# Reading an antibody interface with a HicA toxin

The target is a bacterial addiction module toxin of the HicA family.

Target sequence: MARLTEMTYLEVTRRLQIFGFRFYRQGKGSHELWVRDEDSVVIPVPNHRGKSIRKGTIRAIIREINVTVEEFMDSW

Starting antibody Fv, with its heavy chain (HC) and light chain (LC) each numbered sequentially: VH: QVQLQESGPGLVKPSQTLSLTCSFSGFSLSDYFVGVGWIRQPSGKGLEWLAHIDWDDDKFYNPSLKSRLTISKDTSKNQVSLKITSVTAADTAVYFCAHINLFSRLLRYWGQGTLVTVSS VL: DIQMTQSTSSLSASVGDRVTITCRASQSTDNDVNWYQQKPGKAVKLLILYTKILQSGVPSRFSGSGSGTDYTLTISSLQQEDFATYFCQQHHDGQYTFGQGTKLEIK

Folding the sequences together gives this model.
Amino acid sequence: MARLTEMTYLEVTRRLQIFGFRFYRQGKGSHELWVRDEDSVVIPVPNHRGKSIRKGTIRAIIREINVTVEEFMDSW
Amino acid sequence: QVQLQESGPGLVKPSQTLSLTCSFSGFSLSDYFVGVGWIRQPSGKGLEWLAHIDWDDDKFYNPSLKSRLTISKDTSKNQVSLKITSVTAADTAVYFCAHINLFSRLLRYWGQGTLVTVSS
Amino acid sequence: DIQMTQSTSSLSASVGDRVTITCRASQSTDNDVNWYQQKPGKAVKLLILYTKILQSGVPSRFSGSGSGTDYTLTISSLQQEDFATYFCQQHHDGQYTFGQGTKLEIK
């Protein structure tokens, strides 16, 4: 069952790459900007070394990239 | 399709309260990281952000106007309202509402605006 | 408080010209700048997000650049439909701040 959980930065960014995102640049604070050139969607991804990304942030990312929780969680 | 439409009184007398309503479709304030904001433009002048309200009911106000502003939402009606108390001629402007993506902080979709004139 | 300044309020240009519109932030905040286009009778349109990224559907003649306190919007070859007012904008601490606007007029 693909349930939404906390994920590491690496787990999130690897999935973003599968969905067509690339690192664009460092943003404000610890956030990196990742962009999908096809539709100009930009995702701010927190990169706090040693800390997981919270479920609320991951849920917002999933909504922005327009995939299901299952699709996102099953991508690796 | 995301659409927003402003409605207001057109004409308001000085010292009265100006009430504006933004009616929208294509999104809901129950959606995560969605907000609606108000921006105004006096004739021949620039844009001035007034306030916005978030899906989780957080409210943000322009500090220079905060004492006169009240923003509220009715999520079931897809409406956001703004009240401005004690209006003067300086409040004469076109008033816009806009969709806010609070995750990206972008003002992507705007209404067409409604003119409010403050005159005796 | 962050102030956004567009020192040029009106700019005259001809079709085919390269046009540059500038915007200065009162302090450097690591924040990006967005650019909007306003035409009479039309909704305000987002053109550039995060300083450099074109909004989907925006012609490639538009570009953005800048960092720190100085930002620009460039139109590489001006078209008839580009006559409009252009606003820079920054978000800081829950607040949205716009420049005063630069009106682009046909010469």

Every structure and binding effect described here is a computed prediction, and none has been measured.

## The heavy-chain loops and the target's helix

What happens with HC F33L/S104K, which shrinks a side chain in CDR-H1 and adds a positive charge to CDR-H3? Predicted binding is far stronger, and this mutant becomes the best design so far. HC Ser104 has no steady partner, whereas the lysine forms a salt bridge with target Glu64 and lies against target Val42, hydrogen bonding to its backbone. HC Phe33 rests on target Ala60, which the leucine only grazes.

Elsewhere, LC Asn31 gains contact with target Lys28, though HC Arg105 brings a like charge near that lysine and LC Leu54 loses a backbone hydrogen bond to target Ser40. The new lysine is the likelier source of the gain, but the paired edits cannot be credited separately.

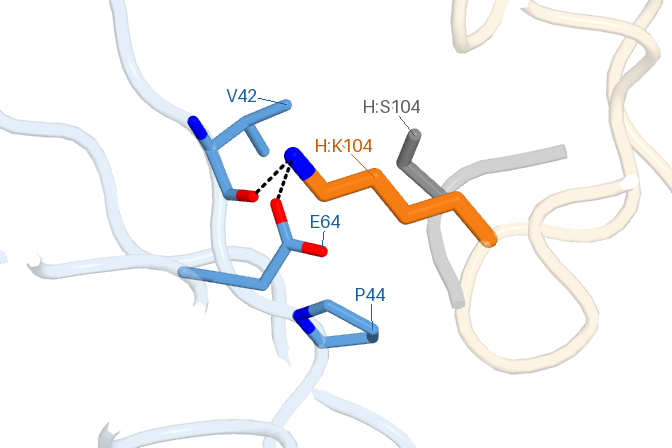
HC S104K is shown with target Val42, Pro44 and Glu64, the old side chain in gray, the new one in orange and the target's residues in blue. The close-ups each come from a single predicted structure, whose polar contacts are dashed; a bond that most other predictions lack is treated as absent in the text.

How does a different positive side chain fare in HC K104R? The edit is computed to be unfavorable, so the lysine stays. Arginine keeps the salt bridge to target Glu64 and the hydrogen bond to the backbone of target Val42, but no longer nestles against that valine. LC Leu49 also loses the valine, and HC Phe103 loses target Thr57. With the charge unchanged, the bulkier tip probably disturbs the surrounding fit.

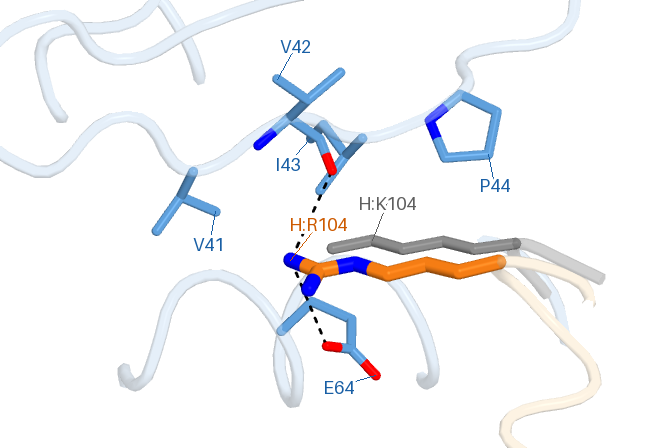
HC K104R appears beside target Val42, Ile43, Pro44 and Glu64.

Next door in CDR-H3, what comes of trading a ring for a branched chain with HC F103L? The modelled interface improves, and the edit is carried forward. Leucine keeps the hydrophobic contacts with target Pro44, Ala60 and Ile61, giving up the ring's reach to target Ile43, Thr57 and Glu64. HC Leu33 now settles onto target Ala60, although HC Lys104 sits less closely against target Val42 and LC Asn31 lets go of target Lys28. The smaller side chain may let the heavy chain seat more comfortably on the helix.

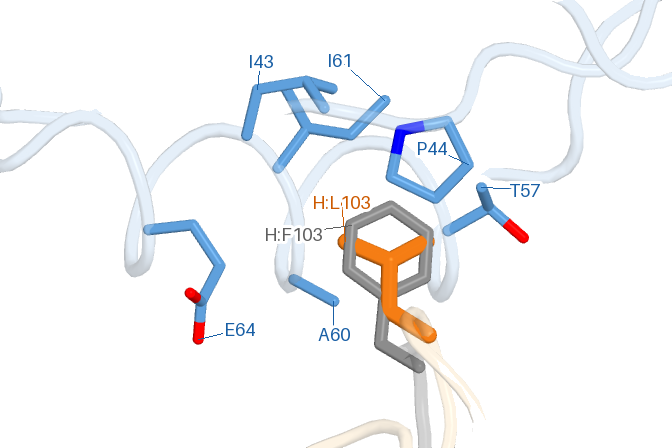
HC F103L is drawn among target Ile43, Pro44, Thr57, Ala60, Ile61 and Glu64.

## The light chain and the target's strands

What does LC Y50H do in CDR-L2? Predicted binding is far weaker than for the best design so far. The tyrosine covers target Leu33 and Val42 and makes a backbone hydrogen bond with target Arg25. The histidine mutant cannot be placed reliably on the target, so its contacts are unknown. A smaller, more polar ring plausibly suits this hydrophobic patch poorly.

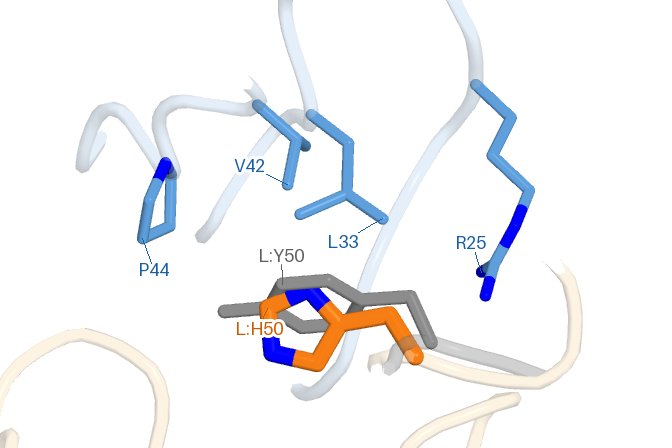
LC Y50H, laid onto the earlier design's pose, is shown with target Arg25, Leu33, Val42 and Pro44.

And if both new side chains are aliphatic, as in LC Y50I/I53V? The modelled interface deteriorates sharply, and neither edit is kept. The mutant removes the tyrosine ring and shortens LC Ile53, which lies against target Tyr24 and Val42. No trustworthy arrangement of the complex emerges. Hydrophobic character may be insufficient without the matching shape, though either edit could be responsible.

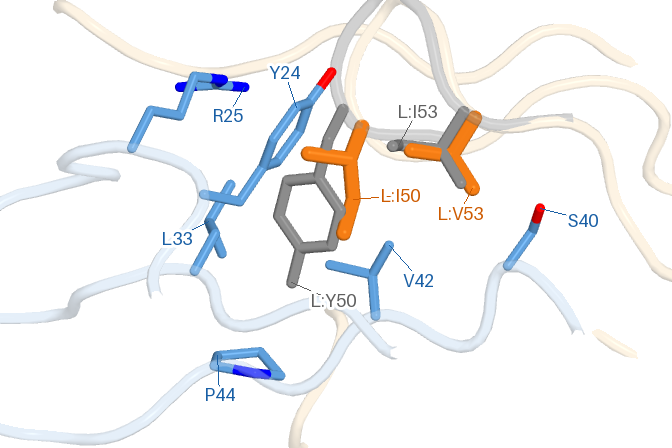
LC Y50I/I53V is seen near target Tyr24, Arg25, Leu33 and Val42.

How does the design respond to LC D30E/H92D, which lengthens an acid in CDR-L1 and adds one in CDR-L3? Predicted binding is about the same, and the best design so far stands. LC Glu30 leans on target Lys28 just as the aspartate does. LC Asp92 forms a salt bridge with that lysine, which the histidine only brushes, and HC Arg108 gains one with target Glu64. The added pairings bring no net benefit, perhaps because the charges must shed water to form them.

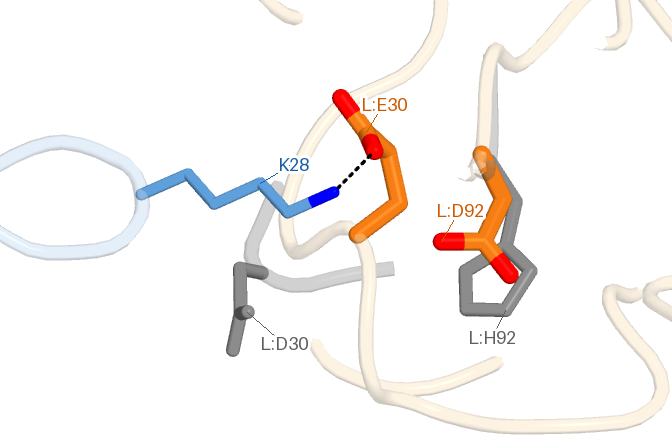
LC D30E/H92D is shown with target Lys28, the old binder laid onto the new pose.

Back in CDR-L2, what about the larger ring of LC Y50W? This edit is computed to be unfavorable and is set aside. The antibody adopts a different pose, in which tryptophan meets target Tyr24, Val35 and Ser40 and hydrogen bonds to target Asp37. The tyrosine's contacts with target Arg25, Leu33 and Val42 are gone. The larger ring apparently does not fit the original site, and its new partners do not make up the difference.

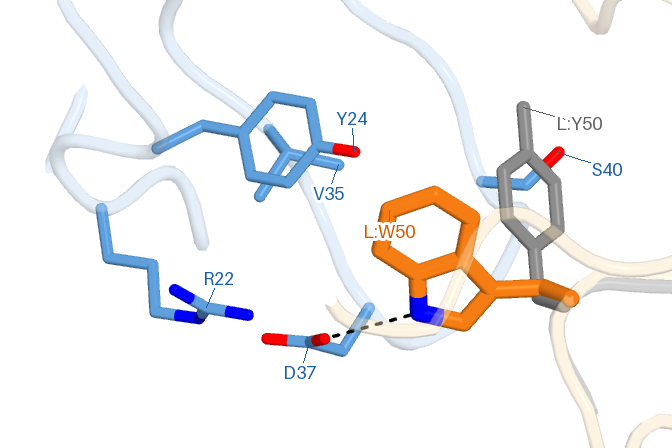
LC Y50W appears with target Arg22, Tyr24, Val35, Asp37 and Ser40, the old binder laid onto the new pose.

What follows when LC D32P puts a proline into CDR-L1? Predicted binding becomes much weaker, so the aspartate remains. LC Asp32 forms a salt bridge with target Arg25, while the mutant has no dependable placement on the target. Proline both removes the charge and constrains the backbone, and either effect could account for the loss.

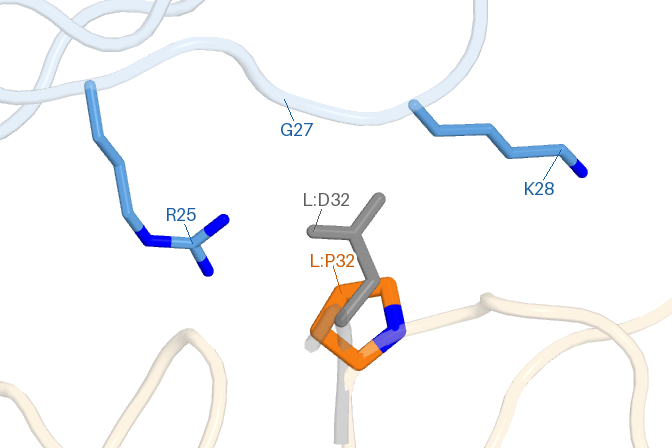
LC D32P is drawn with target Arg25, Gly27 and Lys28.

## The hydrophobic center and its rim

How does the center of the interface take HC L103W? The modelled interface deteriorates greatly, and leucine is retained. Tryptophan keeps the leucine's partners, adds target Ile43 and Glu64, and hydrogen bonds to the backbone of target Pro44. Meanwhile HC Leu33 loses target Ala60, HC Lys104 loses its close packing with target Glu64, and LC Tyr50 loses its backbone hydrogen bond with target Arg25. Leucine outperforms both aromatic residues here, which suggests that bulk wins local contacts at the expense of the wider fit.

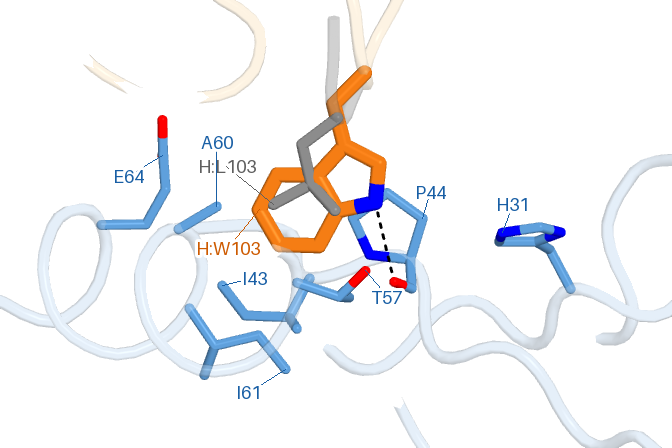
HC L103W is shown among target residues including Ile43, Pro44, Ala60, Ile61 and Glu64.

At the rim, what is the effect of removing a side chain with LC D30G? It is computed to be highly unfavorable, and the aspartate is kept. LC Asp30 rests against target Lys28, whereas glycine finds no lasting contact and the pose shifts. In this design, the loop may depend on negative charge near the lysine, or may become too flexible with glycine.

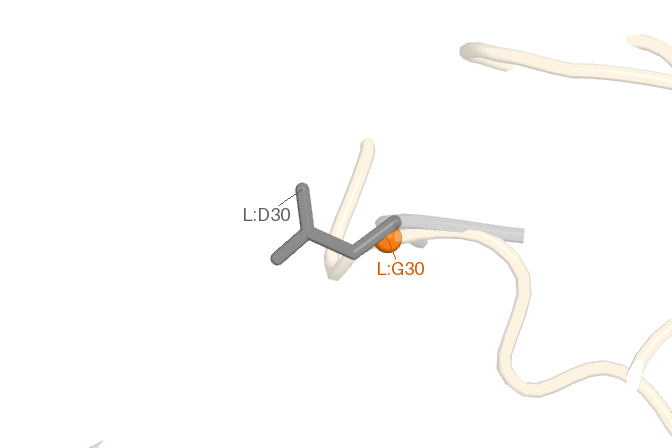
LC D30G is shown with the old binder laid onto the new pose and no target residue near enough to draw.

What does HC Y32P/L33V do where CDR-H1 meets the helix? Predicted binding is weaker, and the best design so far is unchanged. Proline preserves the tyrosine's contacts with target Gly56 and Arg59, along with the backbone hydrogen bond to target Arg63. Valine still reaches target Ala60 but lacks the leucine's contact with target Thr57, and LC Tyr50 loses its backbone hydrogen bond with target Arg25. Shorter reach or a stiffer loop might be the cause.

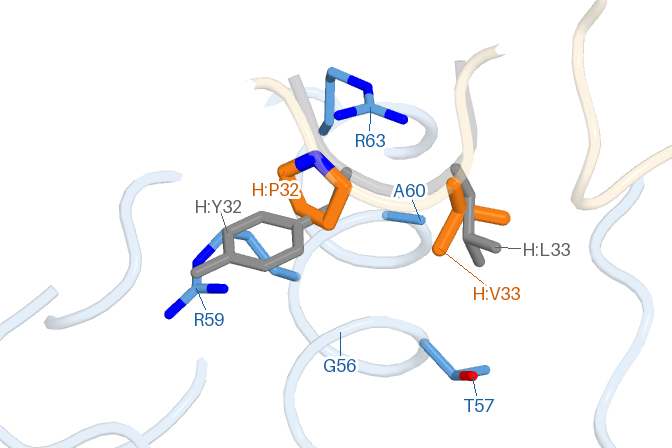
HC Y32P/L33V appears alongside target Gly56, Thr57, Arg59, Ala60 and Arg63.

What if residues in CDR-H1 and CDR-L2 both grow, as in HC V34Q/LC T51Y? The pair is computed to be very unfavorable and is dropped. HC Val34 only skims target Arg63, as LC Thr51 does target Arg25, and the mutant yields no reliable complex. Such faint contacts do not explain so large a loss. The bigger side chains may crowd the interface or distort their own loops.

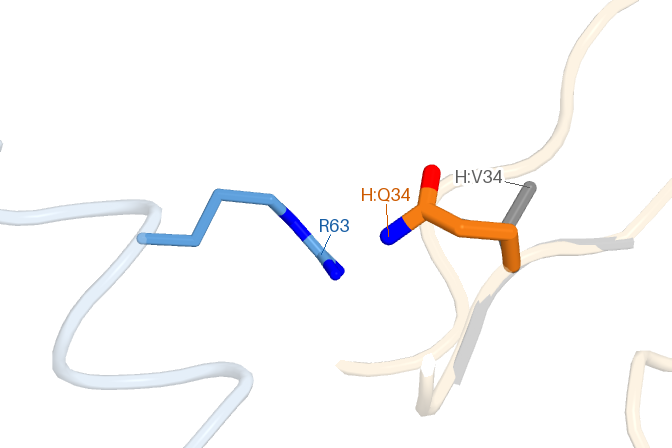
HC V34Q, laid onto the earlier design's pose, is shown with target Arg63.

## Around target Glu64, Arg25 and Lys28

What results from HC N101R/LC D32T, which adds a positive charge to CDR-H3 and takes a negative one from CDR-L1? Predicted binding is far weaker, so neither edit goes forward. HC Asn101 hydrogen bonds to target Glu64, and LC Asp32 pairs with target Arg25; the mutant's position is too uncertain to assign new contacts. Losing the salt bridge would be consistent with the LC D32P result, but an arginine near HC Lys104 could also add crowding or repulsion.

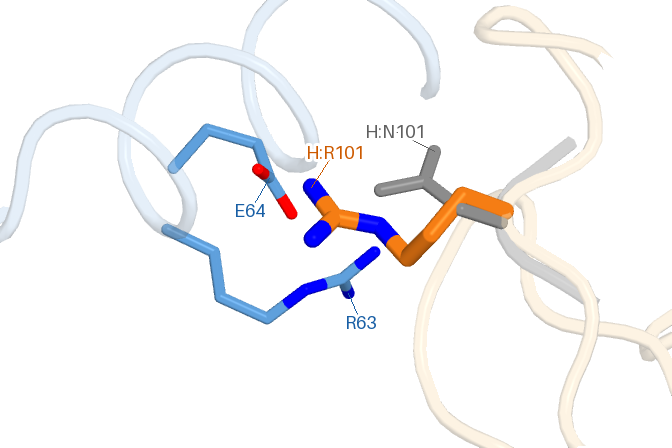
HC N101R, laid onto the earlier design's pose, is drawn with target Arg63 and Glu64.

And what does LC N31E do between the aspartates of CDR-L1? The modelled interface improves, making this mutant the best design so far. Where the asparagine makes a backbone hydrogen bond with target Arg25, the glutamate lies along target Lys28 and forms a salt bridge with it. Since the mutant with LC Asp92 bridges to the same lysine without benefit, the placement of the charge seems to matter.

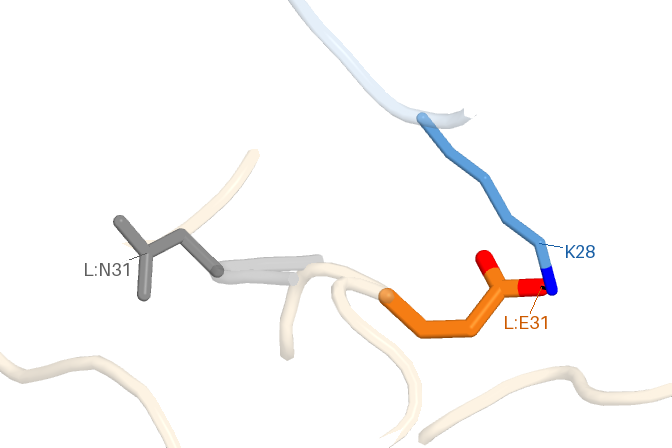
LC N31E is shown with target Lys28, the old binder laid onto the new pose.

With that glutamate in place, how does HC R108A/LC D30G fare? Predicted binding is essentially unchanged, and the edits are not adopted. Neither arginine nor alanine at HC position 108, in CDR-H3, holds a steady contact, and LC Gly30 scarcely reaches target Lys28, against which the aspartate rests. The same glycine is very costly in the earlier design. LC Glu31 may now hold the lysine well enough to compensate, although a contribution from HC R108A cannot be excluded.

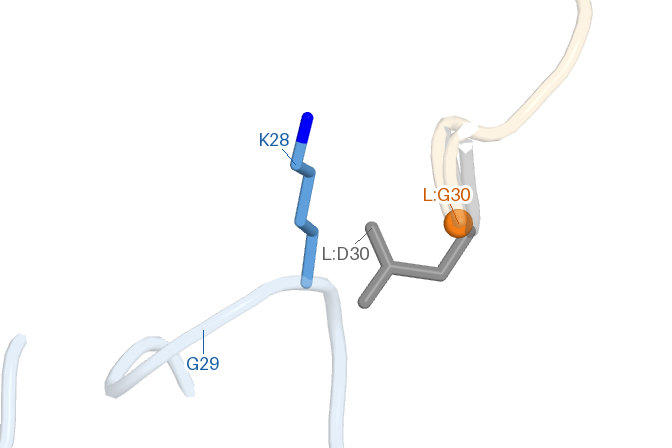
LC D30G appears with target Lys28 and Gly29.

## The whole interface

The best design overall carries HC F33L/F103L/S104K and LC N31E. Its interface is modelled with confidence, and its predicted binding is far stronger than that of the starting design.

Final sequence: VH: QVQLQESGPGLVKPSQTLSLTCSFSGFSLSDYLVGVGWIRQPSGKGLEWLAHIDWDDDKFYNPSLKSRLTISKDTSKNQVSLKITSVTAADTAVYFCAHINLLKRLLRYWGQGTLVTVSS VL: DIQMTQSTSSLSASVGDRVTITCRASQSTDEDVNWYQQKPGKAVKLLILYTKILQSGVPSRFSGSGSGTDYTLTISSLQQEDFATYFCQQHHDGQYTFGQGTKLEIK

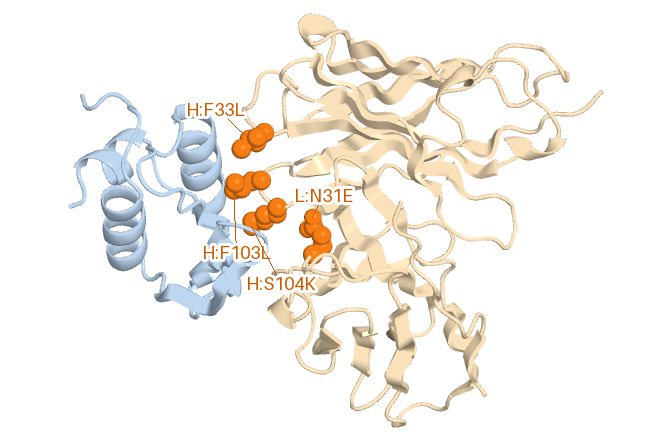
The whole final complex shows the target in pale blue and the binder in pale orange, with the side chains that differ from the start as orange spheres.

What, then, does this target want from a binder? On the heavy chain, the predictions favor a medium-sized hydrophobic residue, HC Leu103, against target Pro44, Ala60 and Ile61. Beside it they favor HC Lys104, which reaches both target Glu64 and the backbone of target Val42. HC Asn101, HC Tyr32 and HC Leu33 complete the contact with the helix, though no mutant isolates their contributions.

On the light chain, the predictions favor LC Tyr50 over target Leu33 and Val42, with acidic side chains facing the target's basic ones: LC Asp32 for Arg25 and LC Glu31 for Lys28. They argue against aromatic bulk at HC 103, arginine at HC 104, histidine or tryptophan at LC 50, proline at LC 32, and enlarging HC Val34 and LC Thr51 together. Glycine at LC 30 is tolerated only in the mutant that also carries LC Glu31 and HC Ala108, so an acid there is the safer choice.